Student: How does a minibinder grip a site where a strand's backbone needs hydrogen-bond partners, and greasy side chains lie among charged ones? The target is a Veillonella protein containing a transcriptional coactivator p15 (PC4) C-terminal domain.

Target sequence: MAVVNFEIYKVLGTLSENKDGWKKQLTCTSWGRYNPKFDLRSWDSEYNGMTKGITLSLEEITALRDLLNEVDLEAAYEESVAERQAAKAAEKAAEKDSADE

Starting binder: SRELRRVKRTADRAIRREARNHGLSDNGTVTFYLASEDENGNYALNVNFRVPDGDLSVIIVATAFVRRLPRNGIRITVAFRGIIRRPRQ

In silico complex, binder last:
């Protein structure tokens, strides 16, 4: 079975670390013979295990940066939570109406 | 065990040679981790070699595959997986 070599040229930052020592990191990584790209995935503490991840070109990561700077992330999150809560309440109300029939 | 010492010695030599091929000092630290074992007694060790390189800490990652052969023989293959460069500390 083929092994795809990786080379992490730079660890730009760690977004989170779970209790098992897996770190979600943004890196500049080359895979095989390709030039480095930005890479977002989790690695174990020894870099022996990795999750599936996403690669981003310089253009794509730049666009993501600009989007993140323009979007009110907290508002988007809170609105999404509120919408989910409203949907759950409507589902509960519909179930009650059906039972009353 | 005598077999495990042979496997570790083979992997150690291979990963230090890989470090030299990358222009790194080969006096770093090797660490071994059991990665897998199948029902036929074939197994793999993950092998990390850590060495300073200027302001960076460099890690080479490899896997040593051990395949059973007749009459209690083994075949050892060391596959290099990747290199990580990070700031020291």
């Amino acid at each position: 079975m083929a092994v795809v070599n990786f080379e992490i040229y730079k660890v730009l930052g760690t977004l989170s670390e779970n209790k098992d020592g897996w770190k979600k990191q943004l890196t500049c990584t080359s895979w095989g013979r390709y030039n480095p790209k930005f890479d977002l995935r989790s690695w174990d503490s020894e870099y022996n295990g990795m999750t599936k991840g996403i690669t981003l070109s310089l253009e794509e990561i730049t666009a993501l940066r600009d989007l993140l700077n323009e979007v009110d992330l907290e508002a988007a999150y809170e609105e999404s939570v509120a919408e989910r809560q409203a949907a759950k309440a409507a589902e509960k109300a519909a179930e009650k109406d059906s039972a009353d029939e | 065990s005598r077999e495990l010492r042979r496997v570790k010695r083979t992997a150690d030599r291979a990963i230090r040679r890989e470090a030299r091929n990358h222009g790194l000092s080969d006096n770093g630290t090797v660490t071994f981790y059991l990665a897998s074992e199948d029902e036929n007694g074939n197994y793999a060790l993950n092998v990390n070699f850590r060495v300073p390189d200027g302001d960076l800490s460099v890690i080479i990652v490899a896997t040593a595959f051990v395949r059973r052969l007749p009459r209690n023989g083994i075949r050892i293959t060391v596959a290099f997986r990747g290199i990580i460069r990070r700031p020291r500390q």

Tutor: The binder's fourth strand pairs with the target's backbone at Phe6 and Ile8, while its other strands meet the target loop from Glu46 to Asn48. All structures and outcomes here are computed, not measured. Each mutant is compared with the template, the best design so far.

Student: What does R86E do on the fourth strand?

Tutor: It brings a large predicted gain and becomes the template. Arg86 sits near the target's Lys23, positive beside positive. Glu86 replaces that likely repulsion with a salt bridge, and also hydrogen-bonds to and rests against target Tyr47.

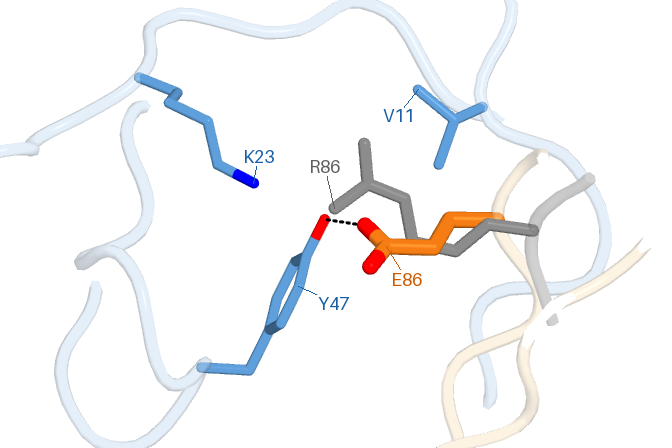
R86E beside target Val11, Lys23 and Tyr47, with the old side chain gray, the new one orange and target residues blue. Dashes in these pictures mark polar contacts in a single prediction; a bond that most other predictions lack is treated as absent in the text.

Student: And I83F, on the same strand?

Tutor: The predicted effect is neutral, so the template stays. Either residue touches target Glu7 and makes the backbone bonds to Phe6 and Ile8. New contacts between the binder's helix and target Met1 and Ala2 bring no evident benefit.

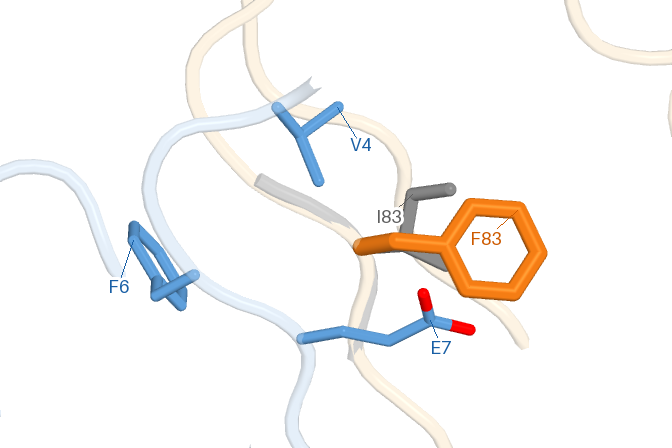
I83F with target Val4, Phe6 and Glu7.

Student: What about I59L, on the third strand?

Tutor: A large predicted loss. Ile59 packs against target Tyr47, whereas leucine only grazes it and Glu46. The bridge to target Lys23 also disappears. Leucine branches farther from the backbone, so shape probably matters here.

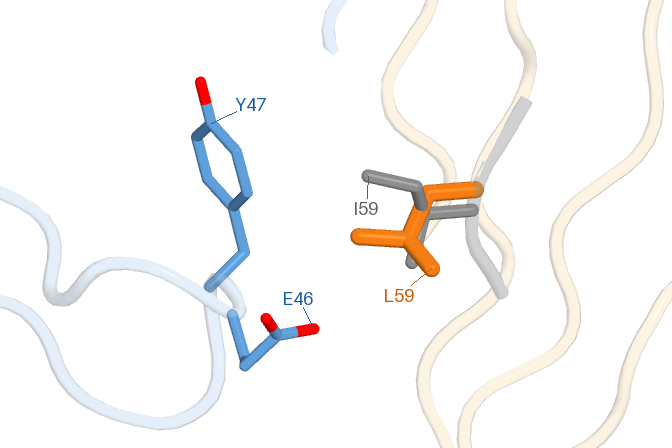
I59L with target Glu46 and Tyr47.

Student: How does Y33R/R81P fare?

Tutor: It is far inferior by the score. On the first strand, Arg33 replaces tyrosine's hydrogen bond to target Glu46 with a salt bridge. Pro81 keeps the backbone bond to target Phe6 but loses the bonds to Asn5 and Asn48, and the Lys23 bridge goes too. Proline lacks an amide hydrogen and may disturb strand pairing.

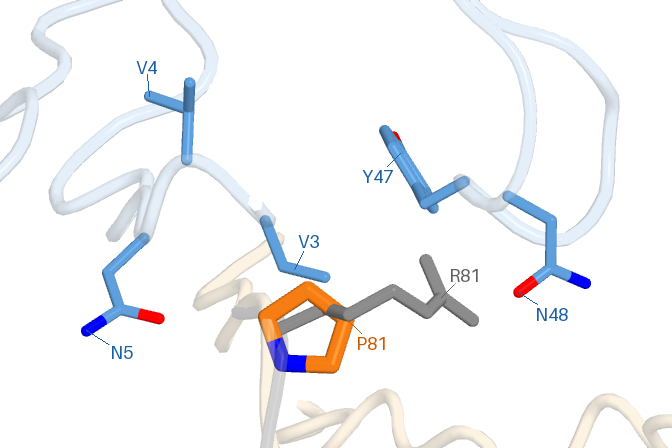
R81P with target Val3, Val4, Asn5, Tyr47 and Asn48.

Student: And Y33R/F80T?

Tutor: That pair is predicted to be advantageous, and both swaps enter the template. Arg33 again bridges to target Glu46, while position 80 on the fourth strand shifts its contact from target Ala2 to Val4. Neither earns sole credit, though proline now looks the likelier cause of the preceding loss.

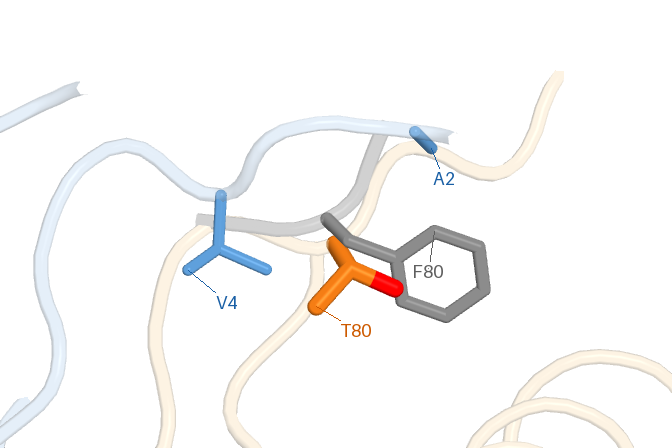
F80T with target Ala2 and Val4.

Student: What follows from R81M/E86D?

Tutor: The predicted effect is negative. Met81 gives up hydrogen bonds to target Asn5 and Asn48. Asp86 keeps the negative charge but loses the target's Lys23 and Tyr47, presumably because it is one carbon shorter. Either swap could be responsible.

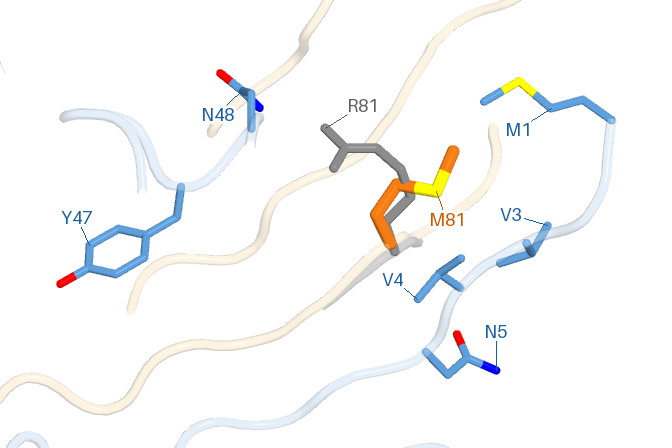
R81M with target residues including Asn5, Tyr47 and Asn48.

Student: What happens with I84Y, on the pairing strand?

Tutor: It is predicted to be severely damaging. Ile84 nestles against target Phe6, Ile8 and Tyr47, and with tyrosine the binder cannot be placed reliably. The ring may be too bulky for this hydrophobic patch.

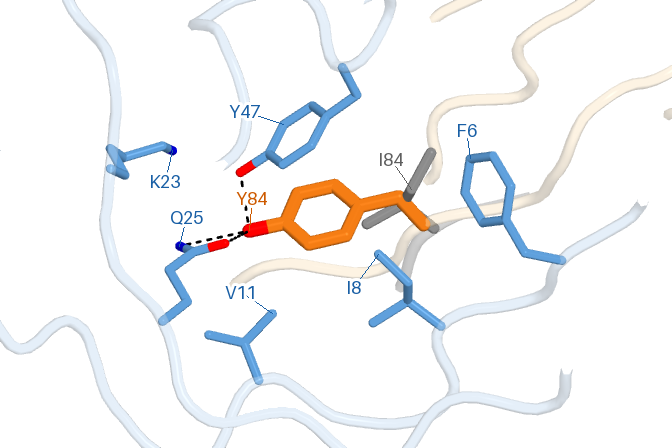
I84Y with target residues including Phe6, Ile8 and Tyr47.

Student: And I84V/E86P?

Tutor: This mutant shows a large predicted loss. Val84 still meets target Ile8 and Tyr47 but no longer Phe6. Pro86 forfeits the Lys23 and Tyr47 contacts and merely brushes target Val11. This pair alone cannot apportion the cost.

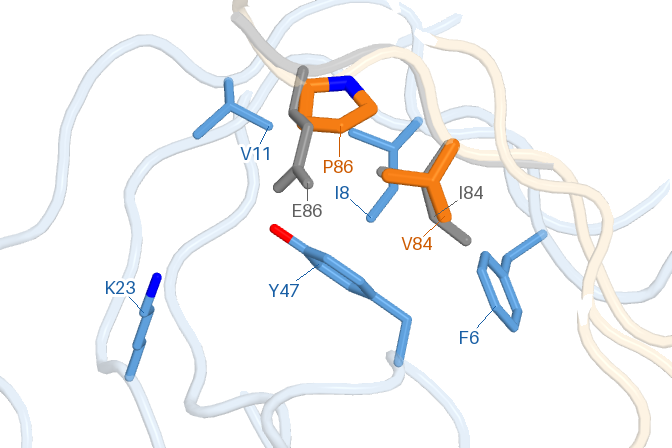
I84V/E86P with target Phe6, Ile8, Val11, Lys23 and Tyr47.

Student: How about N46H/I83Q?

Tutor: The predicted effect is strongly negative. His46, on the second strand, touches target Asn48 just as asparagine does. Gln83 retains the backbone bonds but loses isoleucine's packing against target Val4 and Glu7. A polar side chain may cover that surface poorly, although histidine could contribute to the loss.

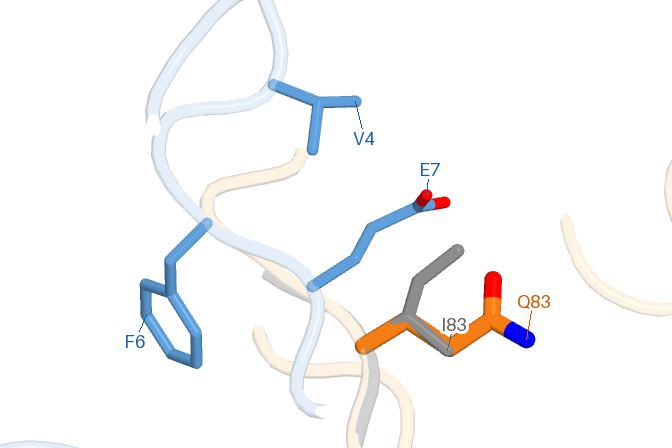
I83Q with target Val4, Phe6 and Glu7.

Student: What does I83K/E86L give?

Tutor: A predicted loss. Lys83 gains a salt bridge to target Glu7 but leaves Val4, while Leu86 exchanges the target's Lys23 and Tyr47 for Val11. The new bridge apparently fails to repay what is surrendered.

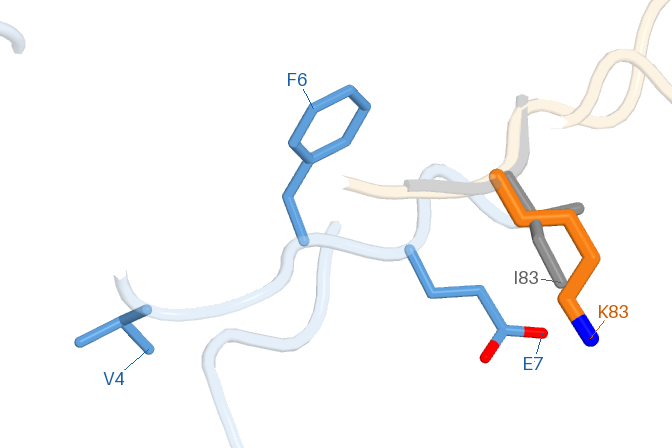
I83K with target Val4, Phe6 and Glu7.

Student: And G82A/E86K?

Tutor: By the score it is far inferior, and no trustworthy complex emerges. In the template, Gly82 lies lightly against target Val4 and Phe6, where a methyl group might not fit. Lys86 would also return a positive charge near target Lys23. Both explanations are inferences.

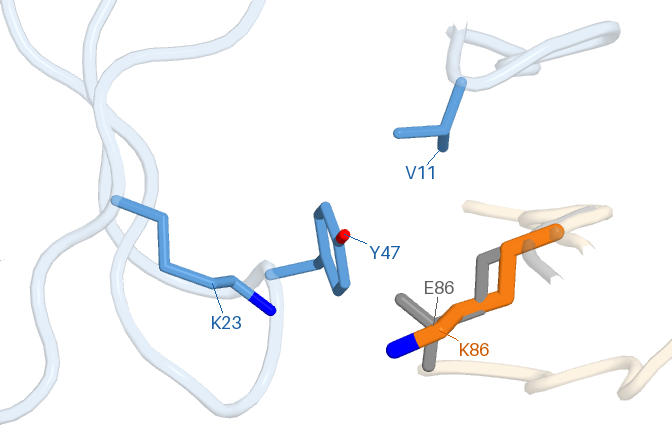
E86K with target Val11, Lys23 and Tyr47.

Student: Where does E18F/R85Y land?

Tutor: It is inferior to the template by the score. Phe18, on the helix, makes fuller contact with target Val4. Tyr85 preserves the packing against target Glu7 and Tyr9 and the backbone bond to Ile8, but offers Glu7 a hydrogen bond in place of a salt bridge. Losing that charge pair may be the cost, though neither swap is isolated.

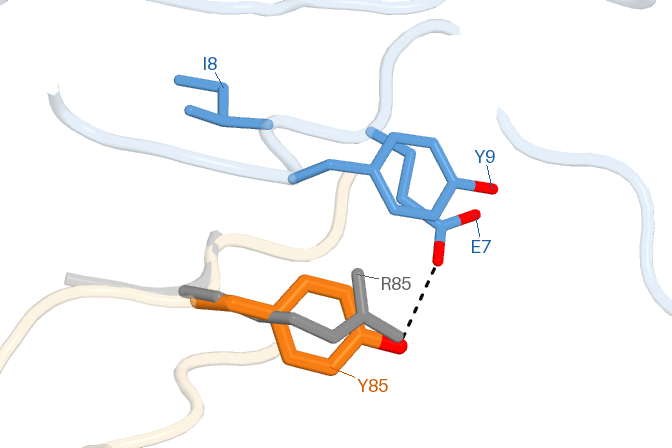
R85Y with target Glu7, Ile8 and Tyr9.

Student: What about I84E?

Tutor: The predicted loss is large, with no dependable placement of the binder. Glutamate would put a charge where isoleucine meets target Phe6, Ile8 and Tyr47, and shedding its water there is probably expensive.

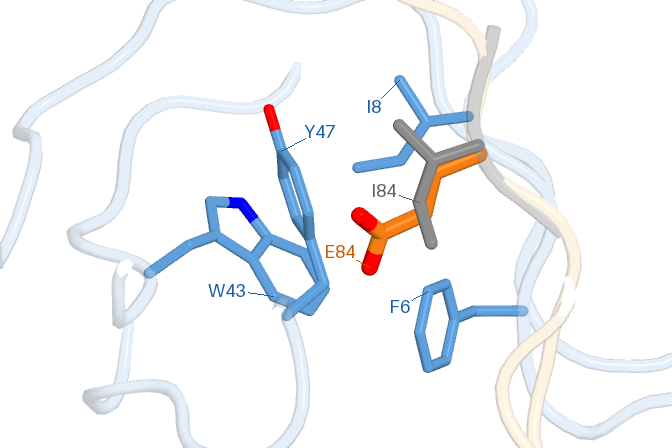
I84E laid onto the template's pose, with target Phe6, Ile8, Trp43 and Tyr47.

Student: And G82T/I83M?

Tutor: It is predicted to be very damaging, and the complex is too uncertain for contacts to be read. Threonine might crowd target Val4 and Phe6, or methionine might fit Val4 and Glu7 less well. Both mutants replacing Gly82 fare badly, but each carries another swap.

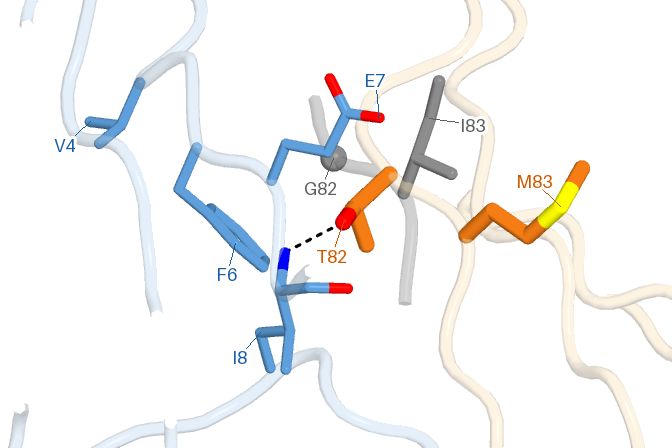
G82T/I83M with target Val4, Phe6, Glu7 and Ile8.

Student: How does I84Y/E86L compare?

Tutor: Its predicted effect is strongly negative, again without a credible docked arrangement. Tyr84 alone already does this, and leucine cannot supply Glu86's bridge to target Lys23.

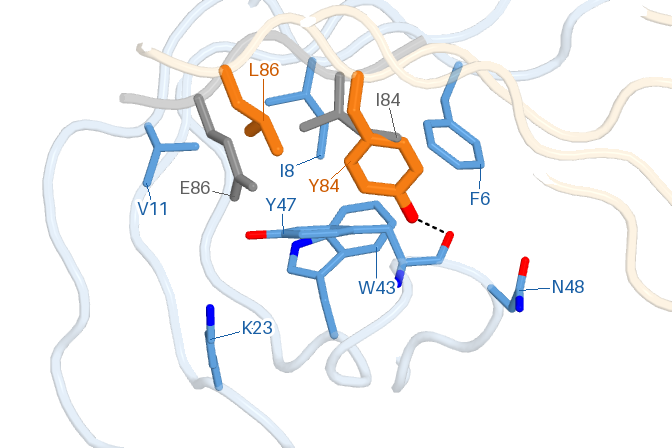
I84Y/E86L with target residues including Phe6, Ile8, Lys23 and Tyr47.

Student: And H22R/I84V?

Tutor: A predicted gain, so both swaps join the template. On the helix, His22 has no consistent target contact, whereas Arg22 lies against target Met1 and hydrogen-bonds to the backbone of Ala2. Val84 keeps target Ile8 and Tyr47 but loses Phe6. The added helix contacts may explain the gain, though valine's own effect is unresolved. Its presence here suggests that Pro86 is the main liability in I84V/E86P.

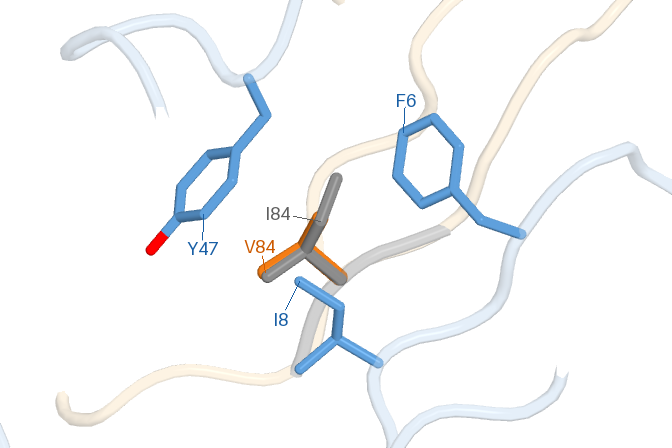
I84V with target Phe6, Ile8 and Tyr47.

Student: Which design is best overall?

Tutor: The one carrying H22R/Y33R/F80T/I84V/E86 in place of the starting residues, the glutamate coming from R86E. It is far superior to the start by the score, and its predicted interface is confident.

Final binder: SRELRRVKRTADRAIRREARNRGLSDNGTVTFRLASEDENGNYALNVNFRVPDGDLSVIIVATAFVRRLPRNGIRITVATRGIVREPRQ

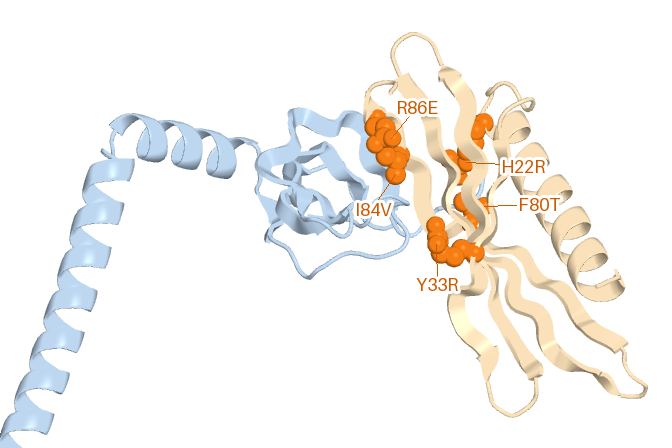
The whole final complex, with the target pale blue, the binder pale orange and side chains that differ from the start as orange spheres.

Student: So what does this target want from a binder?

Tutor: The predictions favor a strand whose backbone at positions 81, 83 and 85 pairs with target Asn5, Phe6 and Ile8. Around it they favor hydrophobic packing: isoleucine or phenylalanine at 83, a compact isoleucine or valine at 84, and Ile59 and Val61 against target Tyr47.

Complementary charges border that core. The clearest case is Glu86 facing target Lys23, while paired swaps also support Arg85 facing Glu7 and Arg33 facing Glu46. The binder's Arg22 and Thr80 extend contact to the target's N-terminal loop.

The predictions disfavor leucine at 59, tyrosine or glutamate at 84, and a positive charge at 86. Less certainly, because the swaps come in pairs, they argue against proline in the pairing strand, a shorter or uncharged residue at 86, and replacing Gly82.